# Fitting a minibinder to a mycobacterial uracil-DNA glycosylase

An arginine on the target's first helix stands out at this site, offering a binder a positive charge, hydrogen-bond donors and a long hydrocarbon stem. The target is uracil-DNA glycosylase from Mycobacterium avium complex, and the binder has 67 residues. All structures and outcomes here are computer predictions, not laboratory measurements.

Target: MTAASQLRARKALTAEILKCRRCPGMNEPGLSQAAPGYGSILSPVVLVGQSLCTECMATGIPFTGGSGLLIDEALRDSGLDKADIFTTNVVHCHPARPDNRKSLPHEKERCRPFLQREIELVGPRLVIGLGGDAKEALRFLYPDTTELPWGQIDQPTSHSAGPPMLSFTYHPSYVKRPQRGETRHEREARQRQWVKNLAAAFEWSFRLN

Starting binder: MSEQAKHYAFIIADRLLNHETVEVRHRRDAARTGGEVPPVPDDLAGYPDDLTALSIDQLIALLDASE

Folding the sequences together gives this model.
Amino acid sequence: MTAASQLRARKALTAEILKCRRCPGMNEPGLSQAAPGYGSILSPVVLVGQSLCTECMATGIPFTGGSGLLIDEALRDSGLDKADIFTTNVVHCHPARPDNRKSLPHEKERCRPFLQREIELVGPRLVIGLGGDAKEALRFLYPDTTELPWGQIDQPTSHSAGPPMLSFTYHPSYVKRPQRGETRHEREARQRQWVKNLAAAFEWSFRLN
Amino acid sequence: MSEQAKHYAFIIADRLLNHETVEVRHRRDAARTGGEVPPVPDDLAGYPDDLTALSIDQLIALLDASE
Repeated sequence: MTAASQLRARKALTAEILKCRRCPGMNEPGLSQAAPGYGSILSPVVLVGQSLCTECMATGIPFTGGSGLLIDEALRDSGLDKADIFTTNVVHCHPARPDNRKSLPHEKERCRPFLQREIELVGPRLVIGLGGDAKEALRFLYPDTTELPWGQIDQPTSHSAGPPMLSFTYHPSYVKRPQRGETRHEREARQRQWVKNLAAAFEWSFRLN
Repeated sequence: MSEQAKHYAFIIADRLLNHETVEVRHRRDAARTGGEVPPVPDDLAGYPDDLTALSIDQLIALLDASE
């Protein structure tokens, strides 16, 4: 694929996502808006979240809200900007009625081809699924791909070239929540470790060869 | 065109595609509420002015012509 054809394909995909009406009650002004994946199609890493958050509807940028703060910290620790990686969701719209409801099975199914096209446009070394919806979608799309255990991505690998490698972790919104019986110190240590693991994954993905 | 200039043209077009989502959002909100709209990211600084002045379509055409 030439550089010009790759950008043309991204432009077409962006327009399709922005205009999509396949899910009733989604992508309507004043209710819910679609946003394509954000960042660079040159990125060696793709982050896949669940669905577009409320603040993300305002900015048009995935992971803008409170859940994005941990991702921003990992980017800073790696010397990267959000524009340097590629970030997307299983469902490219915000589920608004009721606000932040779970995405419906048909919403995930109908939106999944957009996710596949984004990943194939980027051609990443690593795709990180954040939460259960992302894990389900990525295993469906790439059932025979190598899965790397979270927290060990920075290890050398001898895998063959092929489909992107996958890794799965908790969604940052879950990581930010206090857990039952957890002290503040334990929560902060858990969040720091999640950020450290994500930064290591970014650094590994951007390492030449 | 040099390989570096092709690389810059690609990055700029790629970043302008990020901006397109923000601009569509701004238009929808401005038409509906008149409310304050968040700015597009300032991520084109440091790239050549002759390339950052081009549209997405012009950058794609430039890359097509160089291939």

That arginine is target R10. The binder's first helix runs past it and along the neighboring loops, while its third helix meets target A4, L7, R8 and K11. Each variant is made from, and compared with, the working design, meaning the best so far.

## 1. V to I at position 24

Binder V24, on the first helix, has no consistent target contact. For this binder, the replacement is predicted to be binding-neutral. Isoleucine only grazes target L18, probably too lightly to matter, and valine stays.

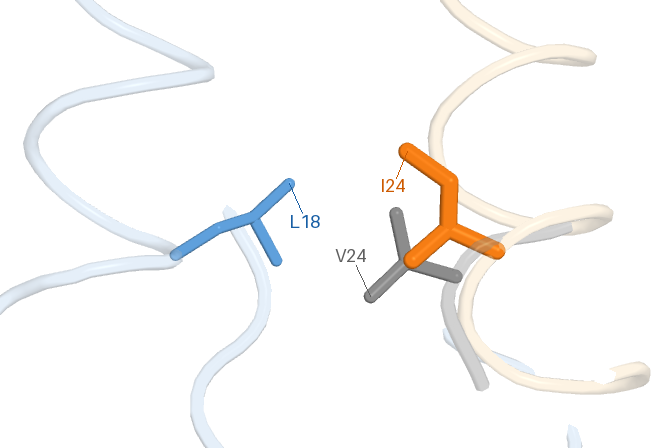
V to I at position 24 beside target L18, with the old side chain gray, the new one orange and the target blue. These views use one predicted model apiece and draw its polar contacts as dashes; the text goes by what most predictions agree on, which may be fewer bonds.

## 2. L to I at position 17 and D to E at position 50

Binder L17 rests against target R10 and K11, while D50, on the second helix, has no lasting target contact. This variant is predicted to bind more strongly, and it becomes the working design.

I17 keeps both partners, and E50 stays off the interface. Binder R25 now meets target G60 and binder I56 meets target K11, while binder D14 leaves target S40. A subtle reseating may explain the gain, but neither replacement can be credited alone.

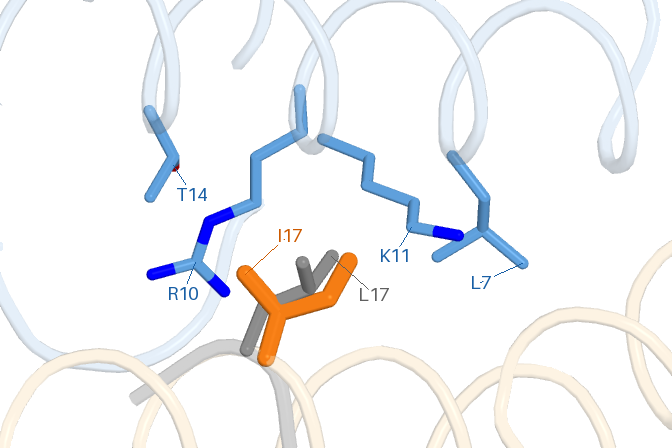
L to I at position 17, with target L7, R10, K11 and T14.

## 3. D to I at position 29

Binder D29, farther along the first helix, lies against target A58. In the prediction, the change seems to hurt, so aspartate remains. Isoleucine touches the same alanine, leaving the loss unexplained by contacts. This spot may be too exposed to suit a hydrophobic side chain.

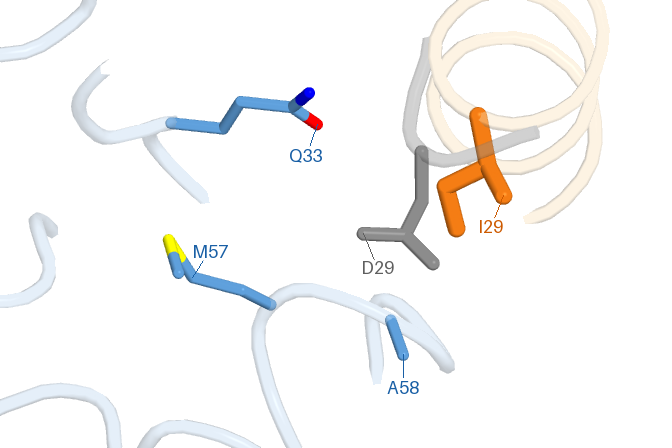
D to I at position 29, with target Q33, M57 and A58.

## 4. I to Q at position 17

Binder I17 leans on target R10 and K11. Carrying glutamine, the binder is expected to bind like the working design. Q17 retains both contacts and adds a hydrogen bond to the backbone of target L7, which may offset the cost of shielding a polar group from water. Isoleucine is kept.

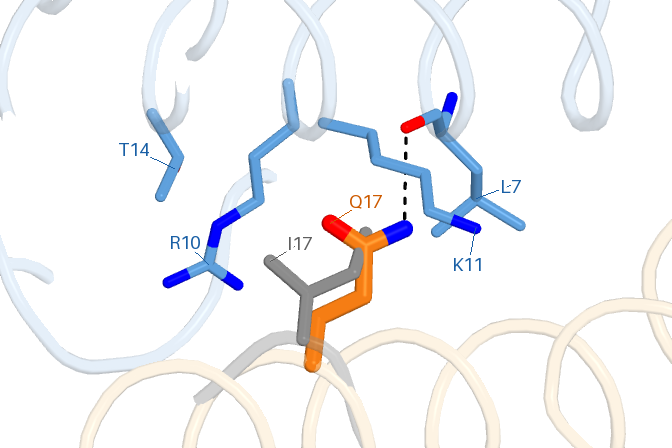
I to Q at position 17, with target L7, R10, K11 and T14.

## 5. D to L at position 43

Binder D43 sits in a loop, brushing target Y38 and A83. The variant's predicted affinity is maintained, and the working design stands. Leucine makes no regular contact, and the salt bridge from binder R15 to target D84 disappears, suggesting that this bridge is dispensable.

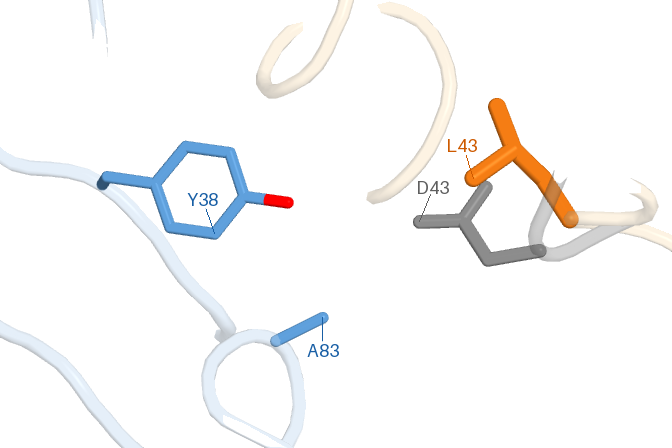
D to L at position 43, with target Y38 and A83.

## 6. F to M at position 10

Binder F10, on the first helix, nestles among target A3, Q6, L7, I41 and L42. The replacement is modelled as binding-neutral and is set aside. Flexible, nonpolar methionine reaches all the same residues, so this largely hydrophobic patch apparently needs no aromatic ring.

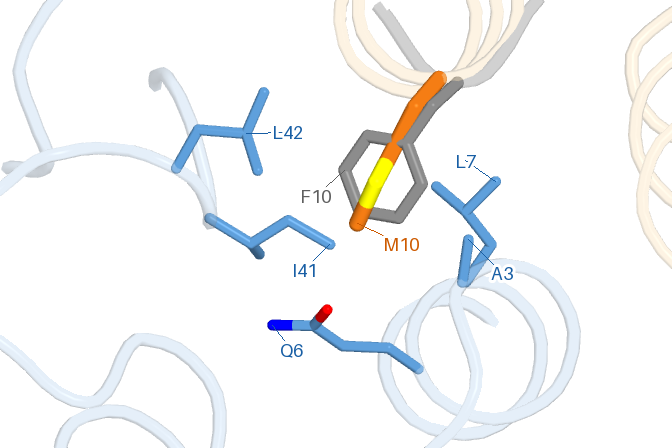
F to M at position 10, with target A3, Q6, L7, I41 and L42.

## 7. D to E at position 14

Binder D14 forms a salt bridge with target R10 and hydrogen-bonds to it through its own backbone. It also touches target I41 and bonds to that residue's backbone. The glutamate variant is expected to bind as strongly, so D14 stays.

E14 preserves the salt bridge and the I41 bond, trading the other contacts for packing and a hydrogen bond with target S40. There seems to be room for a longer side chain.

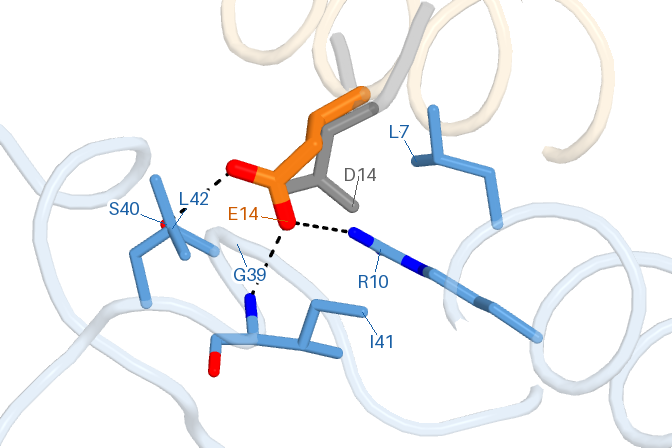
D to E at position 14, with target R10, S40, I41 and their neighbors.

## 8. F to T at position 10 and D to E at position 29

Binder F10 spans the patch around target L7 and I41, and binder D29 touches target A58. Together, the changes seem to do nothing to predicted binding, and neither is adopted.

Small T10 reaches only target L42, while E29 keeps its contact and charge. Binder D14 regains target S40. Filling the patch may be optional, although one replacement could be masking the other.

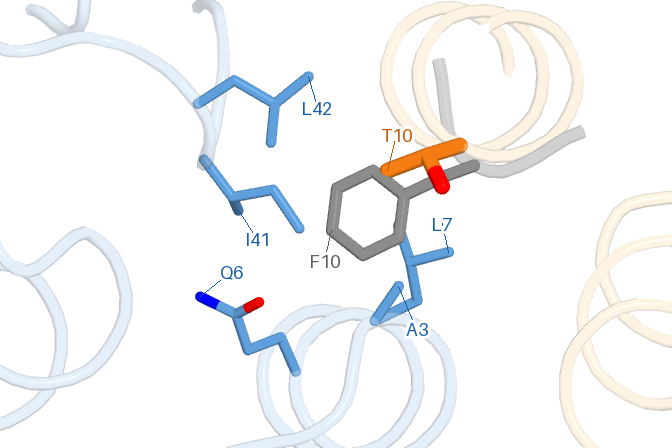
F to T at position 10, with target A3, Q6, L7, I41 and L42.

## 9. I to W at position 60

Binder I60, on the third helix, fits against target A4, L7 and R8. Carrying tryptophan, the binder is predicted to bind worse than the working design, which keeps I60.

W60 leaves target A4 and extends to K11. Binder F10, A13 and I56 lose their contacts with target Q6, L7 and K11, respectively. The bulky ring plausibly disturbs the fit between the helices.

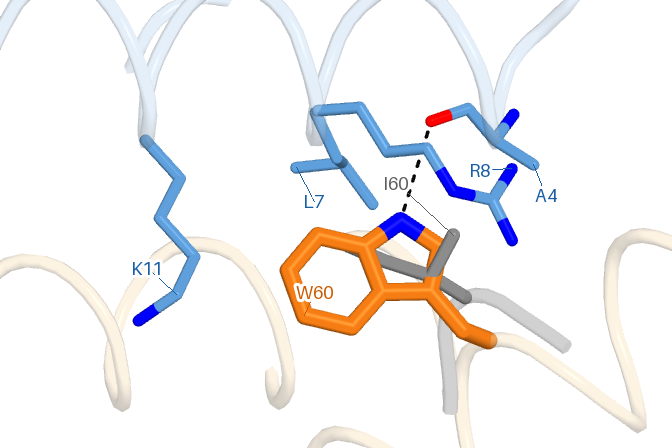
I to W at position 60, with target A4, L7, R8 and K11.

## 10. R to M at position 25

Binder R25, on the first helix, lies against target Q33, A34, A35 and G60 and hydrogen-bonds to the A34 backbone. The variant's computed affinity increases, making it the new working design.

M25 keeps that packing and adds target L18. The A34 bond goes, but the binder backbone now bonds to target Q33, and binder V22 reaches target G60. This mostly nonpolar surface likely suits methionine, which covers it without pulling a charge away from water.

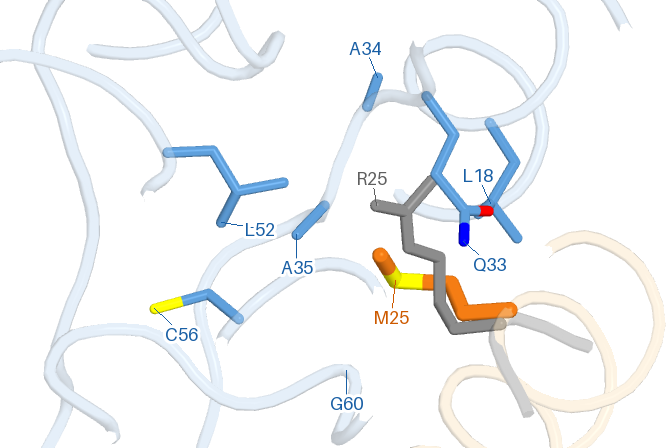
R to M at position 25, with target L18, Q33, A34, A35, G60 and their neighbors.

## 11. I to L at position 56

Binder I56, on the third helix, contacts target K11. The replacement is predicted to be binding-neutral and is not retained. Leucine makes the same contact, presumably because either shape can rest on lysine's hydrocarbon stem.

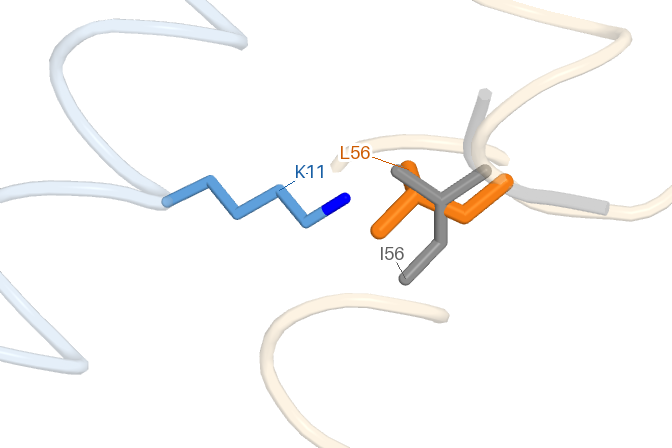
I to L at position 56, with target K11.

## 12. R to I at position 32

Binder R32, late in the first helix, touches target G30 and L31. This variant is modelled as binding as strongly as the working design, which is unchanged. The shorter isoleucine reaches only G30, and nearby contacts reshuffle. Arginine has no salt bridge to lose here, which may explain the tolerance.

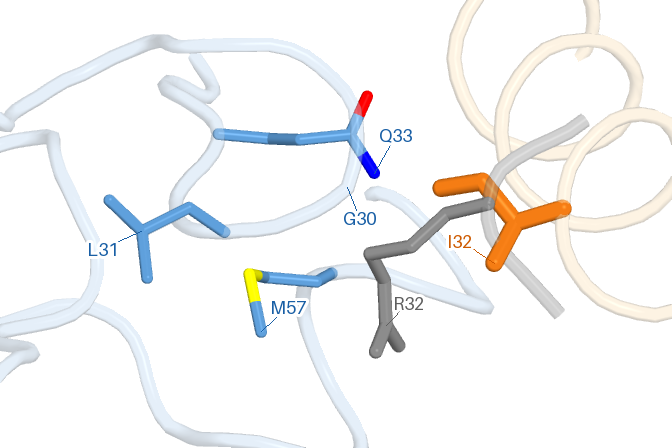
R to I at position 32, with target G30, L31, Q33 and M57.

## 13. N to K at position 18 and P to W at position 38

Binder N18, on the first helix, rests on target Y38 and G39 and hydrogen-bonds to target R10 and the G39 backbone. Binder P38, in a loop, skims target A58. The pair seems to hurt modelled binding and is dropped.

K18 retains only the Y38 contact, and W38 finds no stable partner. Lysine loses both hydrogen bonds and brings positive charge near target R10, a plausible cause. However, removing proline could also alter the binder's loop, and the two effects cannot be separated.

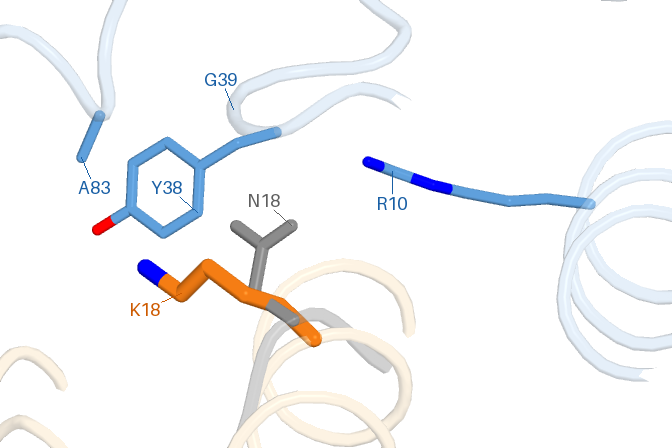
N to K at position 18, with target R10, Y38, G39 and A83.

## 14. P to N at position 41

Binder P41, in the same loop, lightly touches target Y38 and I61. Carrying asparagine, the binder is expected to bind like the working design. N41 has no persistent contact, suggesting that proline's light touch contributes little. Proline remains.

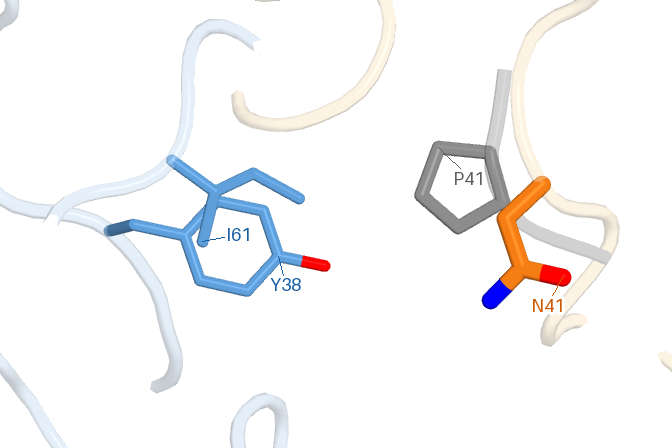
P to N at position 41, with target Y38 and I61.

## 15. V to I at position 24, with M25 present

Binder V24 now sits against target L18. With isoleucine, predicted affinity is maintained, so valine stays. I24 meets the same leucine, and its extra carbon finds no new partner.

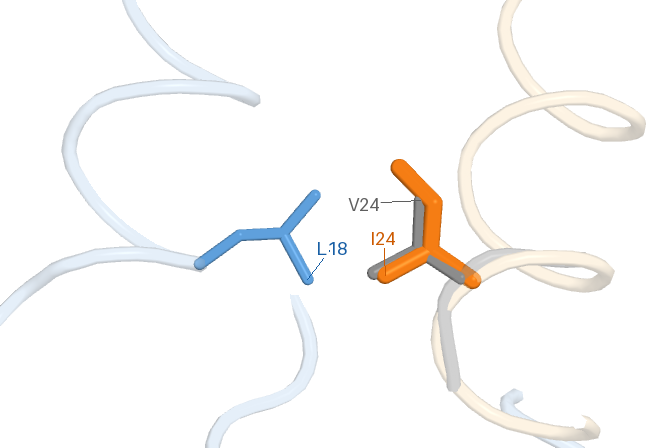
V to I at position 24, with target L18.

## 16. I to L at position 60

Binder I60 contacts target A4, L7 and R8. The replacement is computed to be binding-neutral and is not carried forward. Leucine preserves all these contacts, while target K11 switches its salt bridge from binder D57 to binder E20. Set beside the tryptophan result, this suggests that size matters more than branching here.

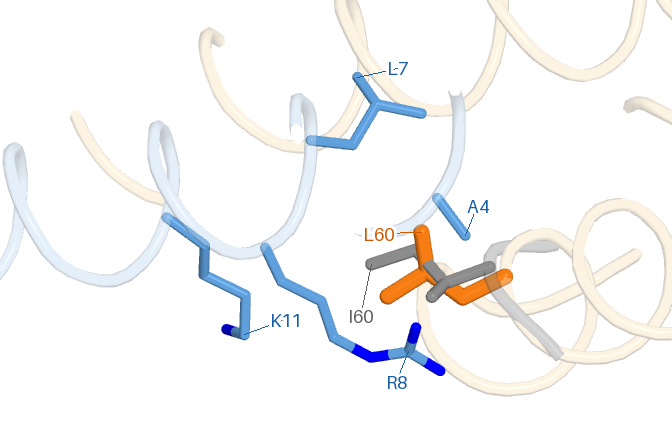
I to L at position 60, with target A4, L7, R8 and K11.

## 17. T to I at position 21 and D to E at position 64

Binder T21, on the first helix, meets target T14, L18 and P36. Binder D64, on the third, touches target A4 and forms a salt bridge with target R8. This variant is predicted to bind as strongly, and both original residues stay.

I21 exchanges target L18 for G60, and E64 keeps the bridge but leaves A4. Binder R28 also comes near the like-charged target R21. Small gains and losses may cancel.

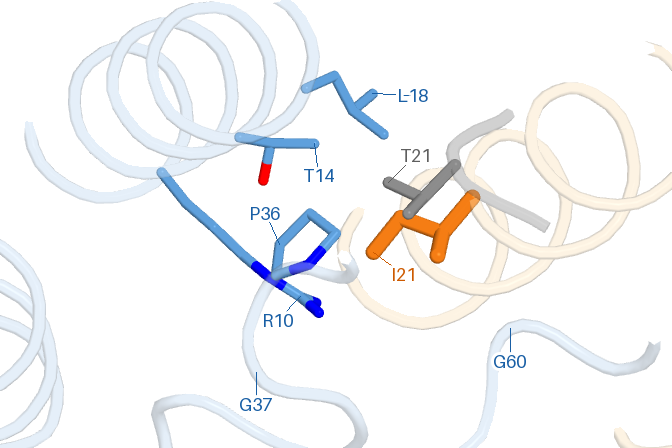
T to I at position 21, with target T14, L18, P36, G60 and their neighbors.

## 18. D to Y at position 14

Binder D14 pairs with target R10 and bonds to the target I41 backbone. The change seems to do nothing to predicted binding, so aspartate is retained.

Tyrosine gives up those bonds, instead lying along target G39, S40, I41 and L42 and hydrogen-bonding to S40. Broader packing may compensate for the lost salt bridge.

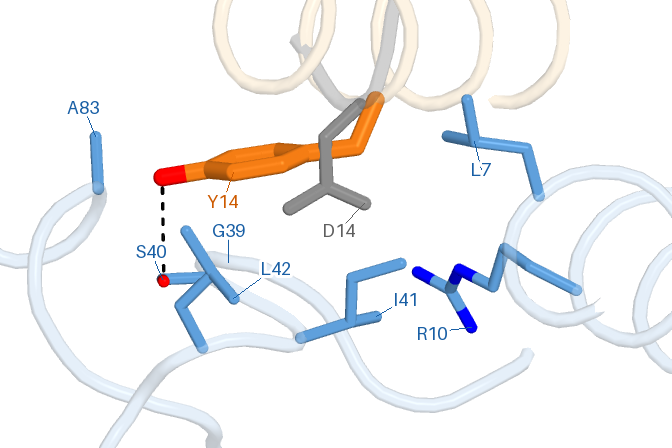
D to Y at position 14, with target R10, G39, S40, I41, L42 and their neighbors.

## The resulting design

The best design overall is variant 10, carrying L to I at position 17, D to E at position 50 and R to M at position 25. It is predicted to bind far better than the starting binder, with a confidently modelled interface.

Final binder: MSEQAKHYAFIIADRLINHETVEVMHRRDAARTGGEVPPVPDDLAGYPDELTALSIDQLIALLDASE

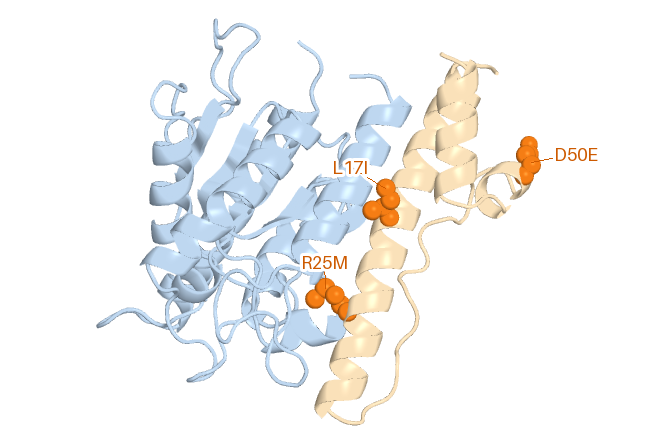
The final complex, with the target pale blue, the binder pale orange and the side chains that differ from the start as orange spheres.

## What this target wants

The predictions most clearly favor methionine over arginine at binder position 25, against target L18, Q33 to A35 and G60. Along the target's first helix, they favor medium-sized aliphatic residues at binder positions 56 and 60, with isoleucine or glutamine at 17. Acidic binder residues at 57 and 64 complement target K11 and R8, although their necessity is unproven.

Near target R10, the predictions support keeping binder N18 and its hydrogen bonds, while position 14 accepts either acid or tyrosine. Binder position 10 covers its patch with phenylalanine or methionine, and position 29 appears to suit an acid. Positions 24, 32, 41 and 43 tolerate the replacements tried.

The predictions argue against tryptophan at binder position 60, isoleucine at 29, and the combination of lysine at 18 with tryptophan at 38.